Biochemist: The target is peptide deformylase, the enzyme that removes the formyl group from newly made proteins. Its sequence is: MAILNILEFPDPRLRTIAKPVEVVDDAVRQLIDDMFETMYEAPGIGLAATQVNVHKRIVVMDLSEDKSEPRVFINPEFEPLTEDMDQYQEGCLSVPGFYENVDRPQKVRIKALDRDGNPFEEVAEGLLAVCIQHECDHLNGKLFVDYLSTLKRDRIRKKLEKQHRQQA

The binder is a nanobody, starting from: QVQLQESGGGLVQAGGSLRLSCAASGYIDSITTTAWYRQAPGKEREFVAAIYRSGSIKYADSVKGRFTISRDNAKNTVYLQMNSLKPEDTAVYYCAARAILALQRHDYWGQGTQVTVSS

Modelled complex:
Amino acid sequence: MAILNILEFPDPRLRTIAKPVEVVDDAVRQLIDDMFETMYEAPGIGLAATQVNVHKRIVVMDLSEDKSEPRVFINPEFEPLTEDMDQYQEGCLSVPGFYENVDRPQKVRIKALDRDGNPFEEVAEGLLAVCIQHECDHLNGKLFVDYLSTLKRDRIRKKLEKQHRQQA
Amino acid sequence: QVQLQESGGGLVQAGGSLRLSCAASGYIDSITTTAWYRQAPGKEREFVAAIYRSGSIKYADSVKGRFTISRDNAKNTVYLQMNSLKPEDTAVYYCAARAILALQRHDYWGQGTQVTVSS
């Protein structure tokens, strides 16, 4: 298992629209294992393949406190089940050090493939609902900062660009 | 930010008891797990016990039946009752809190409290 490099906003590769996984094979499962290692080391509770410069529709997640409940979502889709919105302060491994409130549907239906390529469906609320919507946005080239005002997003962009120059 | 303050450590004879306290302050609603770890001189830090937001509890095998973890939500305090103490329980005991905030994991640690069990 390997630690992958996590892309940081405003890297344009974060704007790539991921392609569906056609066959869930051992190469896909190896990528999933690397994504889990990367997510846990960061540390995060979710990671989309776009964030590690892999343009496949793969999301990994573990919402448990003890890293005992790994979840895999291949080719995930979701459908809002309610017009009710919840506000949650979001952060992202690709936007380090910045946290902003985002409004999202509070309840969604998820459809995806598991690690073995088997289809499944789940109704999500709470943290799972926030996390799956956040991670699916990555697969469509969208970041949580896209929900913010242009002024706030530009401030974040400038600060991260400065940090990256100091690290180069 | 979450701050953790341990108390209740000290010197005790083998077979005795101590109760450790871990008081949490700050953004405590984000805490999903509170746990105790310990570190003896020259050894790696090891897990002792954990209590989850759900109320679920986990113990290391070495302390099962002797130690009890509990929580008082009104005081935002987690306790470790240590009975039948042995010299090998001598260590610095650390309280740790794990939180999920802003879709990320955060670990917070207290400063530690010394427990010394004499023969």

Where does it sit?

Structural biologist: At a site made largely of target loops, around Pro43 to Ile45, Ser64 to Lys67 and Gly91 to Leu93, with strand and helix residues such as Tyr88 and His134. All structures and binding outcomes here are computed, not measured. Numbering runs sequentially along each chain and follows no antibody scheme.

Biochemist: Can the nanobody's R105G variant out-bind the start?

Structural biologist: No, it is predicted to fall far short. Arg105, in the binder's CDR3 loop, lies against target Pro43, Gly44, Ile45 and Lys67, hydrogen-bonds to the Asp62 and Ser64 backbones, and forms a salt bridge with Asp62. Glycine has no side chain to do this, which probably explains why no reliable pose emerges.

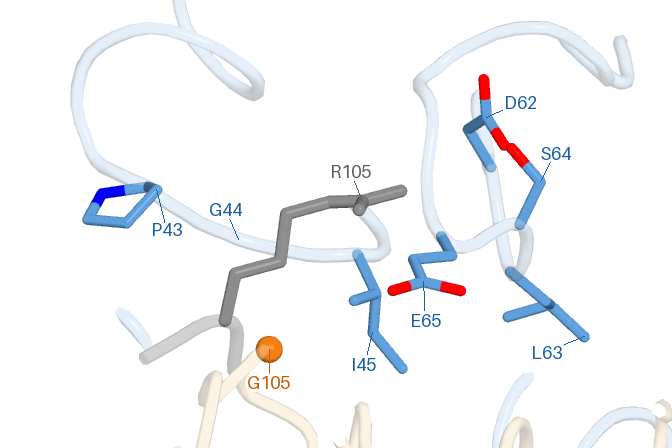
R105G near target Pro43, Ile45 and Asp62, with the old side chain gray, the new residue orange and target residues blue. In every panel, a dashed line is a polar contact in that particular model; only those that persist from model to model count as bonds in the text.

Biochemist: Which direction does binding move with A99R?

Structural biologist: Steeply downward, in the prediction. Ala99 in CDR3 has no steady target contact, and the arginine design cannot be placed confidently. Lost contacts don't explain this; perhaps the long, charged side chain disturbs the loop.

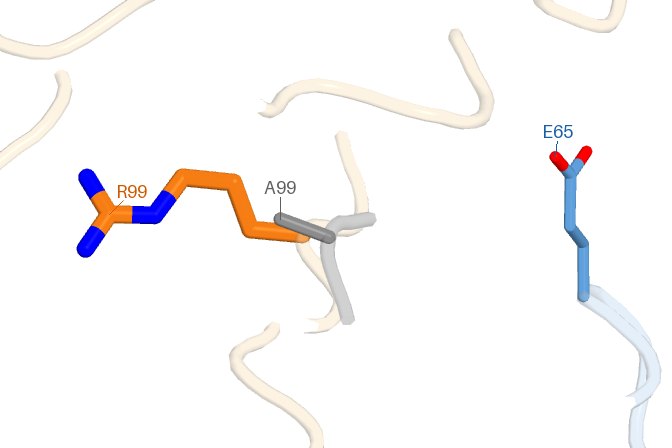
A99R, shown with target Glu65.

Biochemist: Does T32H with R105H bind more poorly than the start, as my colleague thinks?

Structural biologist: Yes, predicted binding is weaker. Thr32 in CDR1 originally rests against target Glu65, but neither histidine has a dependable placement. Losing the arginine's network may contribute, though the two effects aren't separable.

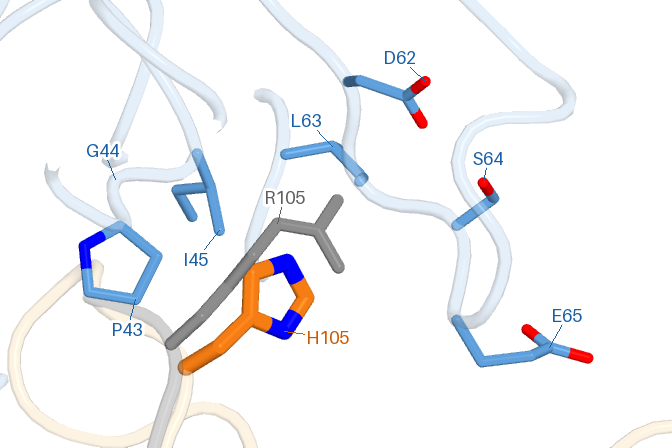
R105H near target Pro43, Ile45 and Asp62.

Biochemist: What does R98L do to binding?

Structural biologist: Nothing notable; modelled binding holds steady. Arg98 in CDR3 makes no consistent contact, and leucine only grazes target Glu65. The start remains the best design so far.

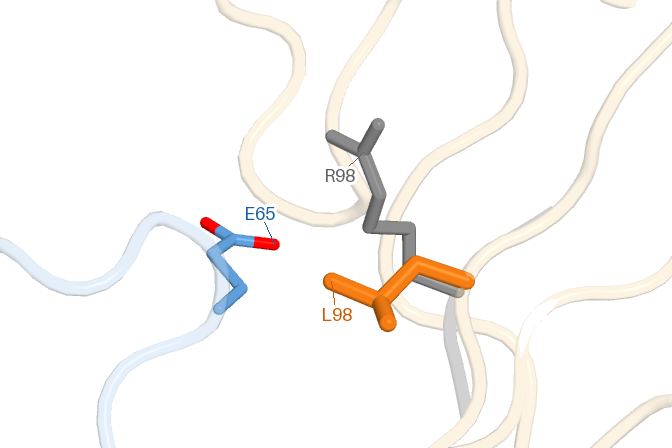
R98L, shown with target Glu65.

Biochemist: Is binding worse or better with I100A?

Structural biologist: Far worse, as computed. Ile100 in CDR3 sits against target Ile45, whereas alanine leaves the pose uncertain. A methyl group is probably too short to preserve that hydrophobic contact.

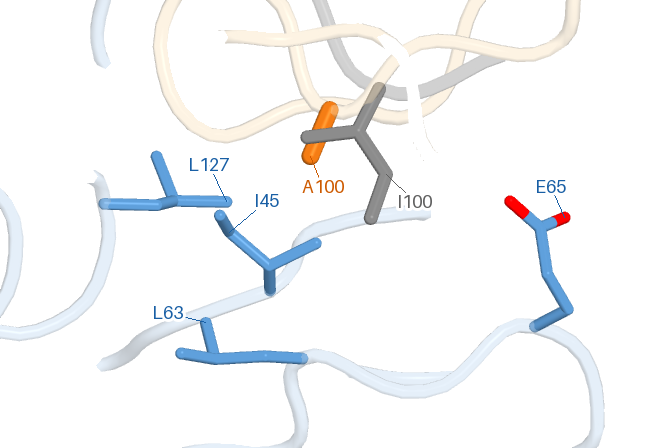
I100A near target Ile45, Leu63 and Leu127.

Biochemist: Is L103V with R105Y an upgrade?

Structural biologist: No, a large predicted downgrade. Leu103 in CDR3 nestles among target Ile45, Tyr88, Glu90, Val130 and His134, and the new design has no trustworthy pose. Valine may lack the reach, but the arginine is also gone, so neither substitution takes sole blame.

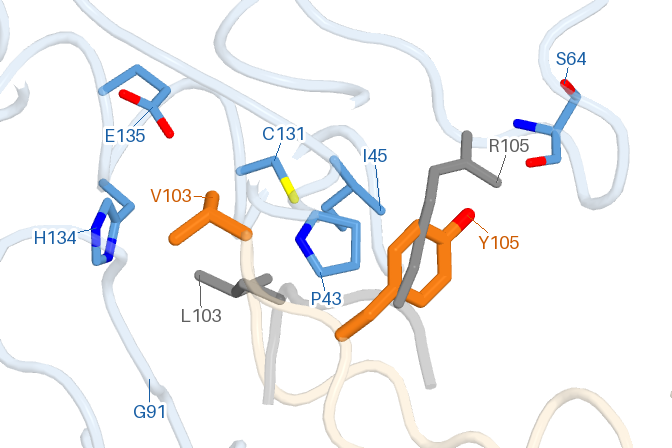
L103V and R105Y near target Pro43, Ile45 and His134.

Biochemist: Can the R105K variant out-bind the start?

Structural biologist: No, it is expected to fall short. Lysine keeps the positive charge, yet its placement is uncertain. Charge alone seems unable to replace arginine's flat, hydrogen-bonding guanidinium group.

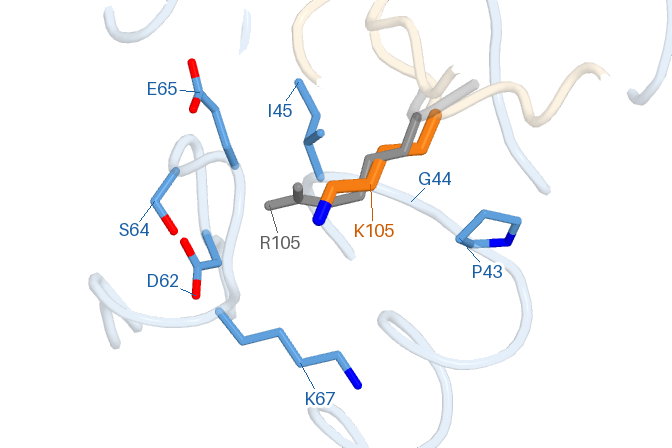
R105K near target Asp62, Ser64 and Lys67.

Biochemist: Which direction does binding move with A102G and R105W?

Structural biologist: Upward, by prediction, making this the best design so far. Gly102 gives up alanine's packing against target Glu90 and Tyr99 but keeps the backbone hydrogen bond to Gly91. Trp105 loses the salt bridge, bonds backbone to backbone with target Pro43, and lies against Pro43, Ile45, Ser64 and Glu65.

Binder Thr33 and Arg98 gain hydrogen bonds to target Glu65, while Leu103 trades its Glu90 and Val130 contacts for a backbone bond to Ile45. A flexible glycine and a broad ring may reseat the loop. Both carry forward, with the credit unassigned.

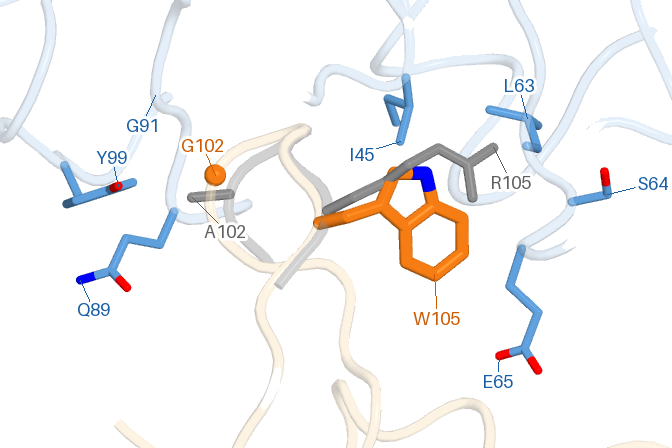
A102G and R105W near target Ile45, Glu65, Gly91 and Tyr99.

Biochemist: Is it true, as my colleague thinks, that Y27T with Q104F binds more poorly than the best design so far?

Structural biologist: Yes, the prediction agrees. Threonine loses the hydrogen bond from CDR1's Tyr27 to target Gln89. Where binder Gln104 touches target Leu93, phenylalanine also reaches Gly91, Cys92 and Tyr99. Trp105 gains target Leu63, but Ile100 loses Ile45. Extra packing in one place need not offset losses elsewhere.

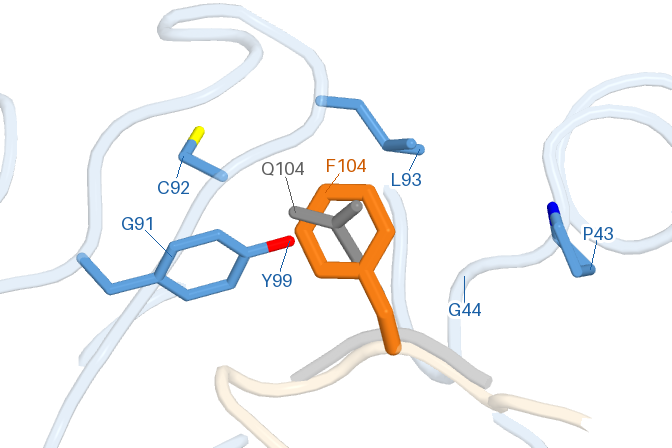
Q104F near target Gly91, Cys92, Leu93 and Tyr99.

Biochemist: What does T32I do to binding?

Structural biologist: Predicted binding stays about level. Binder Thr32 now hydrogen-bonds to target Glu65, and isoleucine makes no lasting contact, so that bond appears dispensable. Threonine stays.

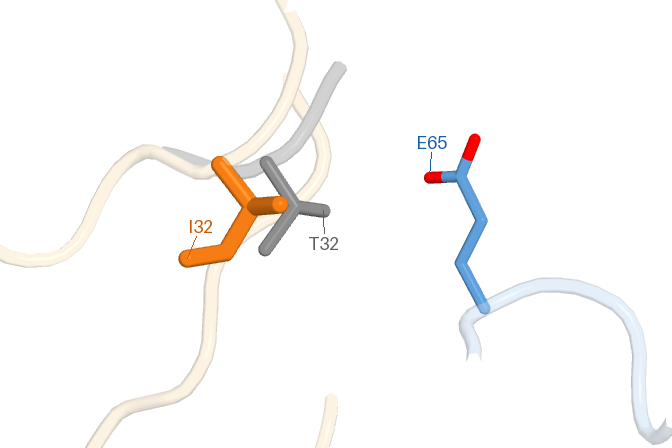
T32I, shown with target Glu65.

Biochemist: Is binding worse or better with Y52V?

Structural biologist: Neither; computed binding is about unchanged. Tyr52 in CDR2 leans on target Glu65, which valine merely brushes. That packing seems to add little in this design, and tyrosine is retained.

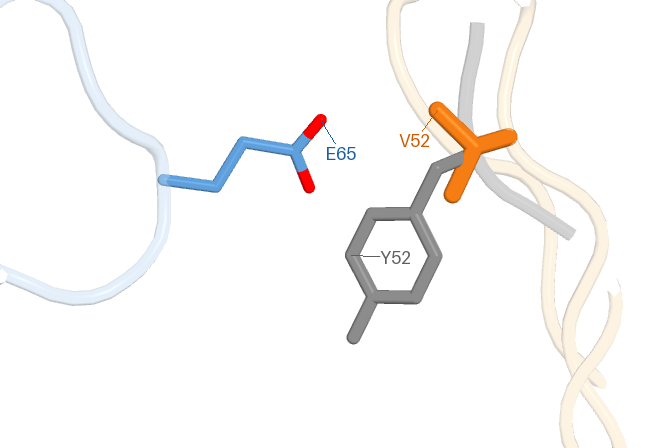
Y52V, shown with target Glu65.

Biochemist: Is W105S with H106A an upgrade?

Structural biologist: No, a predicted downgrade. Serine only skims target Pro43 and Gly44, losing tryptophan's packing and backbone bond, while alanine drops His106's faint contact with target Tyr99. Binder Lys58 gains a salt bridge to Asp66, and Gln104 gains hydrogen bonds to Cys92 and Tyr99, without compensating. The missing ring is the likelier cause, though it isn't isolated.

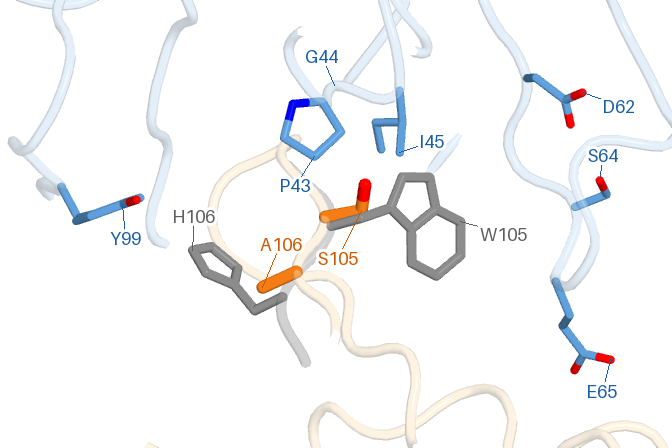
W105S and H106A near target Pro43, Gly44 and Tyr99.

Biochemist: Can the Q104W variant out-bind the best design so far?

Structural biologist: No, it falls far short in the prediction. Glutamine fits against target Leu93, whereas tryptophan yields no convincing pose. The ring may be too bulky for this spot.

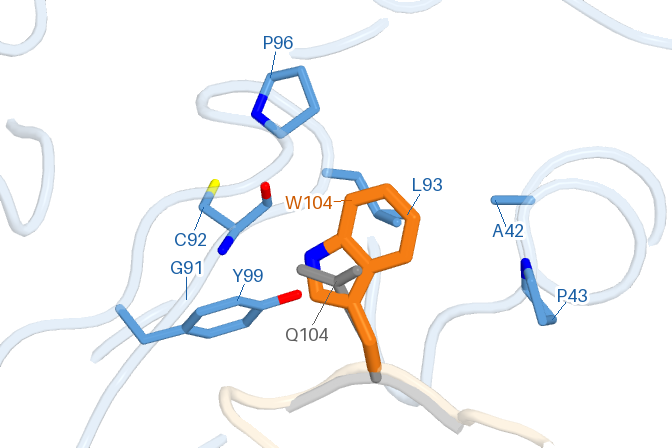
Q104W near target Cys92, Leu93 and Tyr99.

Biochemist: Which direction does binding move with R98E?

Structural biologist: Upward, as modelled, so it carries forward. Arginine's hydrogen bond to the target's Glu65 backbone gives way to a light touch on Lys67. Binder Ser54 takes over hydrogen bonding to Glu65 from Thr32 and Thr33, and Trp105 gains packing against Lys67. A negative charge plausibly suits that lysine, though the rearrangement may matter too.

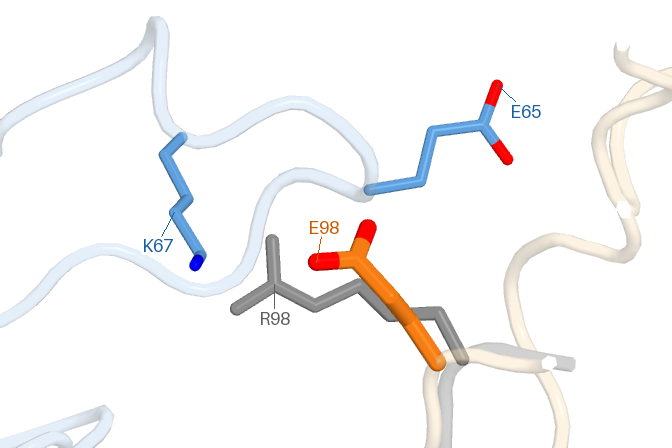
R98E near target Glu65 and Lys67.

Biochemist: My colleague thinks that adding T32I to this design makes it bind more poorly. Is that true?

Structural biologist: No, it is predicted to bind more strongly and becomes the best design so far. Here Thr32 hardly reaches target Glu65, while isoleucine settles against it. The same substitution is neutral before R98E; the difference may be that threonine now has no hydrogen bond to forfeit.

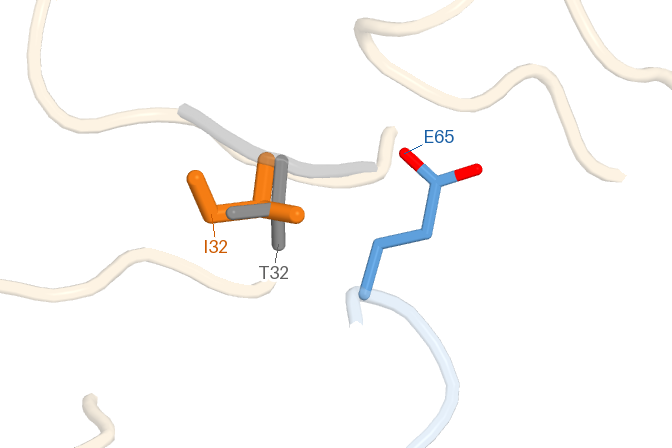
T32I, shown with target Glu65.

Biochemist: What do S56K and W105Y do to binding?

Structural biologist: They weaken predicted binding. In CDR2, Ser56's glancing contact with target Glu65 becomes a lysine salt bridge to Asp66. Tyr105 keeps most of tryptophan's contacts, loses Glu65, and adds Gly44 plus hydrogen bonds to the target's Asp62 and Ser64 backbones. Ile100 also gains target Leu127. These contacts don't explain the decline.

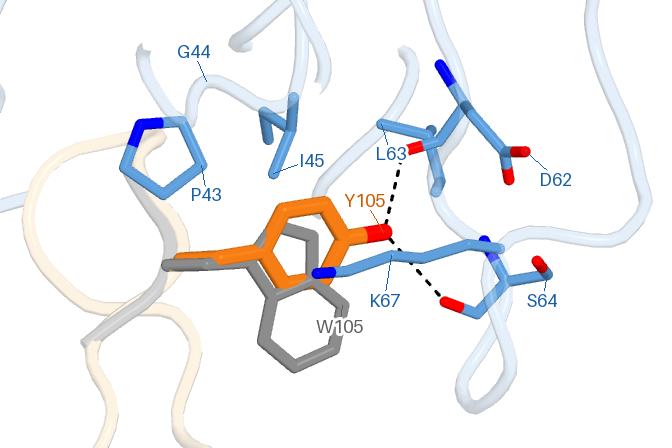
W105Y near target Pro43, Asp62, Ser64 and Lys67.

Biochemist: Is binding worse or better with Q104D?

Structural biologist: Far worse, by prediction. Glutamine's packing against target Leu93 dwindles to faint contacts there and nearby. Binder Gly102 loses its backbone bond to Gly91, although it gains a bond to Tyr88 and His106 gains one to Tyr99. A short, charged side chain may be costly to shield from water here and may shift the loop.

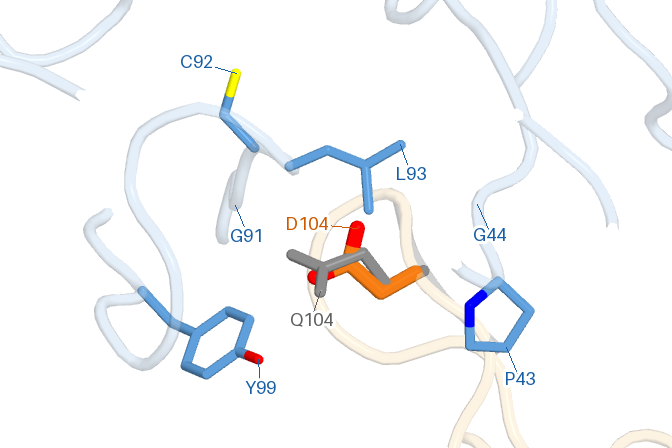
Q104D near target Gly91, Leu93 and Tyr99.

Biochemist: Is Y52H an upgrade?

Structural biologist: No, a large computed downgrade. Tyrosine's packing against target Glu65 and Asp66 becomes a histidine hydrogen bond to Glu65. Binder Ile32 and Ser54 both lose hold of Glu65, while Ile100 gains Leu127 and Trp105 gains Ser64. Since valine is tolerated in an earlier design, the harm may come from upsetting these newer Glu65 contacts more than from losing tyrosine itself.

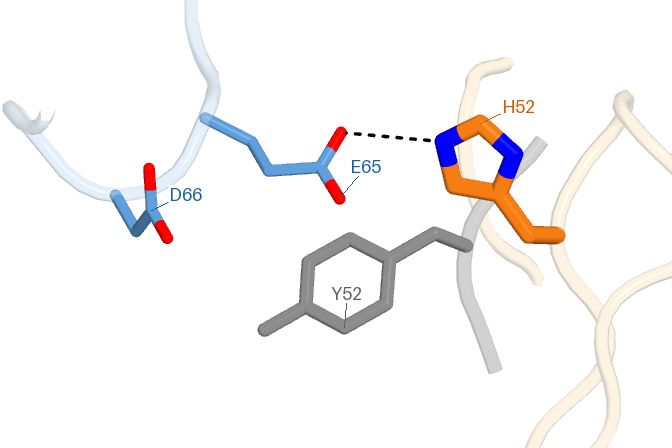
Y52H near target Glu65 and Asp66.

Biochemist: Which design is best overall?

Structural biologist: The one carrying T32I, R98E, A102G and R105W. It is predicted to bind far better than the start, with moderate confidence in the interface. Its sequence is: QVQLQESGGGLVQAGGSLRLSCAASGYIDSIITTAWYRQAPGKEREFVAAIYRSGSIKYADSVKGRFTISRDNAKNTVYLQMNSLKPEDTAVYYCAAEAILGLQWHDYWGQGTQVTVSS

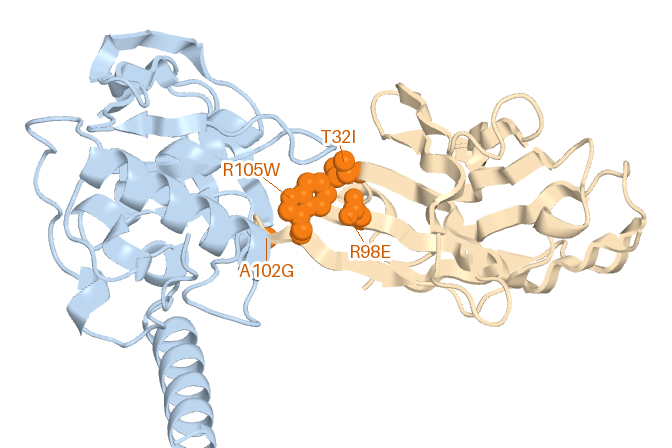
The whole final complex, with the target pale blue, the binder pale orange and side chains that differ from the start as orange spheres.

Biochemist: So what does this target want from a binder?

Structural biologist: The predictions favor a CDR3 that combines hydrophobic packing with backbone hydrogen bonds. Binder Ile100 and Leu103 cover target Ile45, with Leu103 also reaching Tyr88 and His134. Tiny Gly102 and broad Trp105, favored as a pair, bond to the target backbone at Gly91 and Pro43. Neutral, medium-sized Gln104 suits target Leu93, and acidic Glu98 forms a salt bridge with Lys67 in the final model. Around target Glu65, they favor packing from Ile32 and Tyr52 and hydrogen bonds from Ser54.

They disfavor arginine at binder position 99, alanine at 100, tryptophan or aspartate at 104, glycine or lysine at 105, and histidine at 52. Added contacts do not guarantee better predicted binding, and a substitution's value can depend on its neighbors.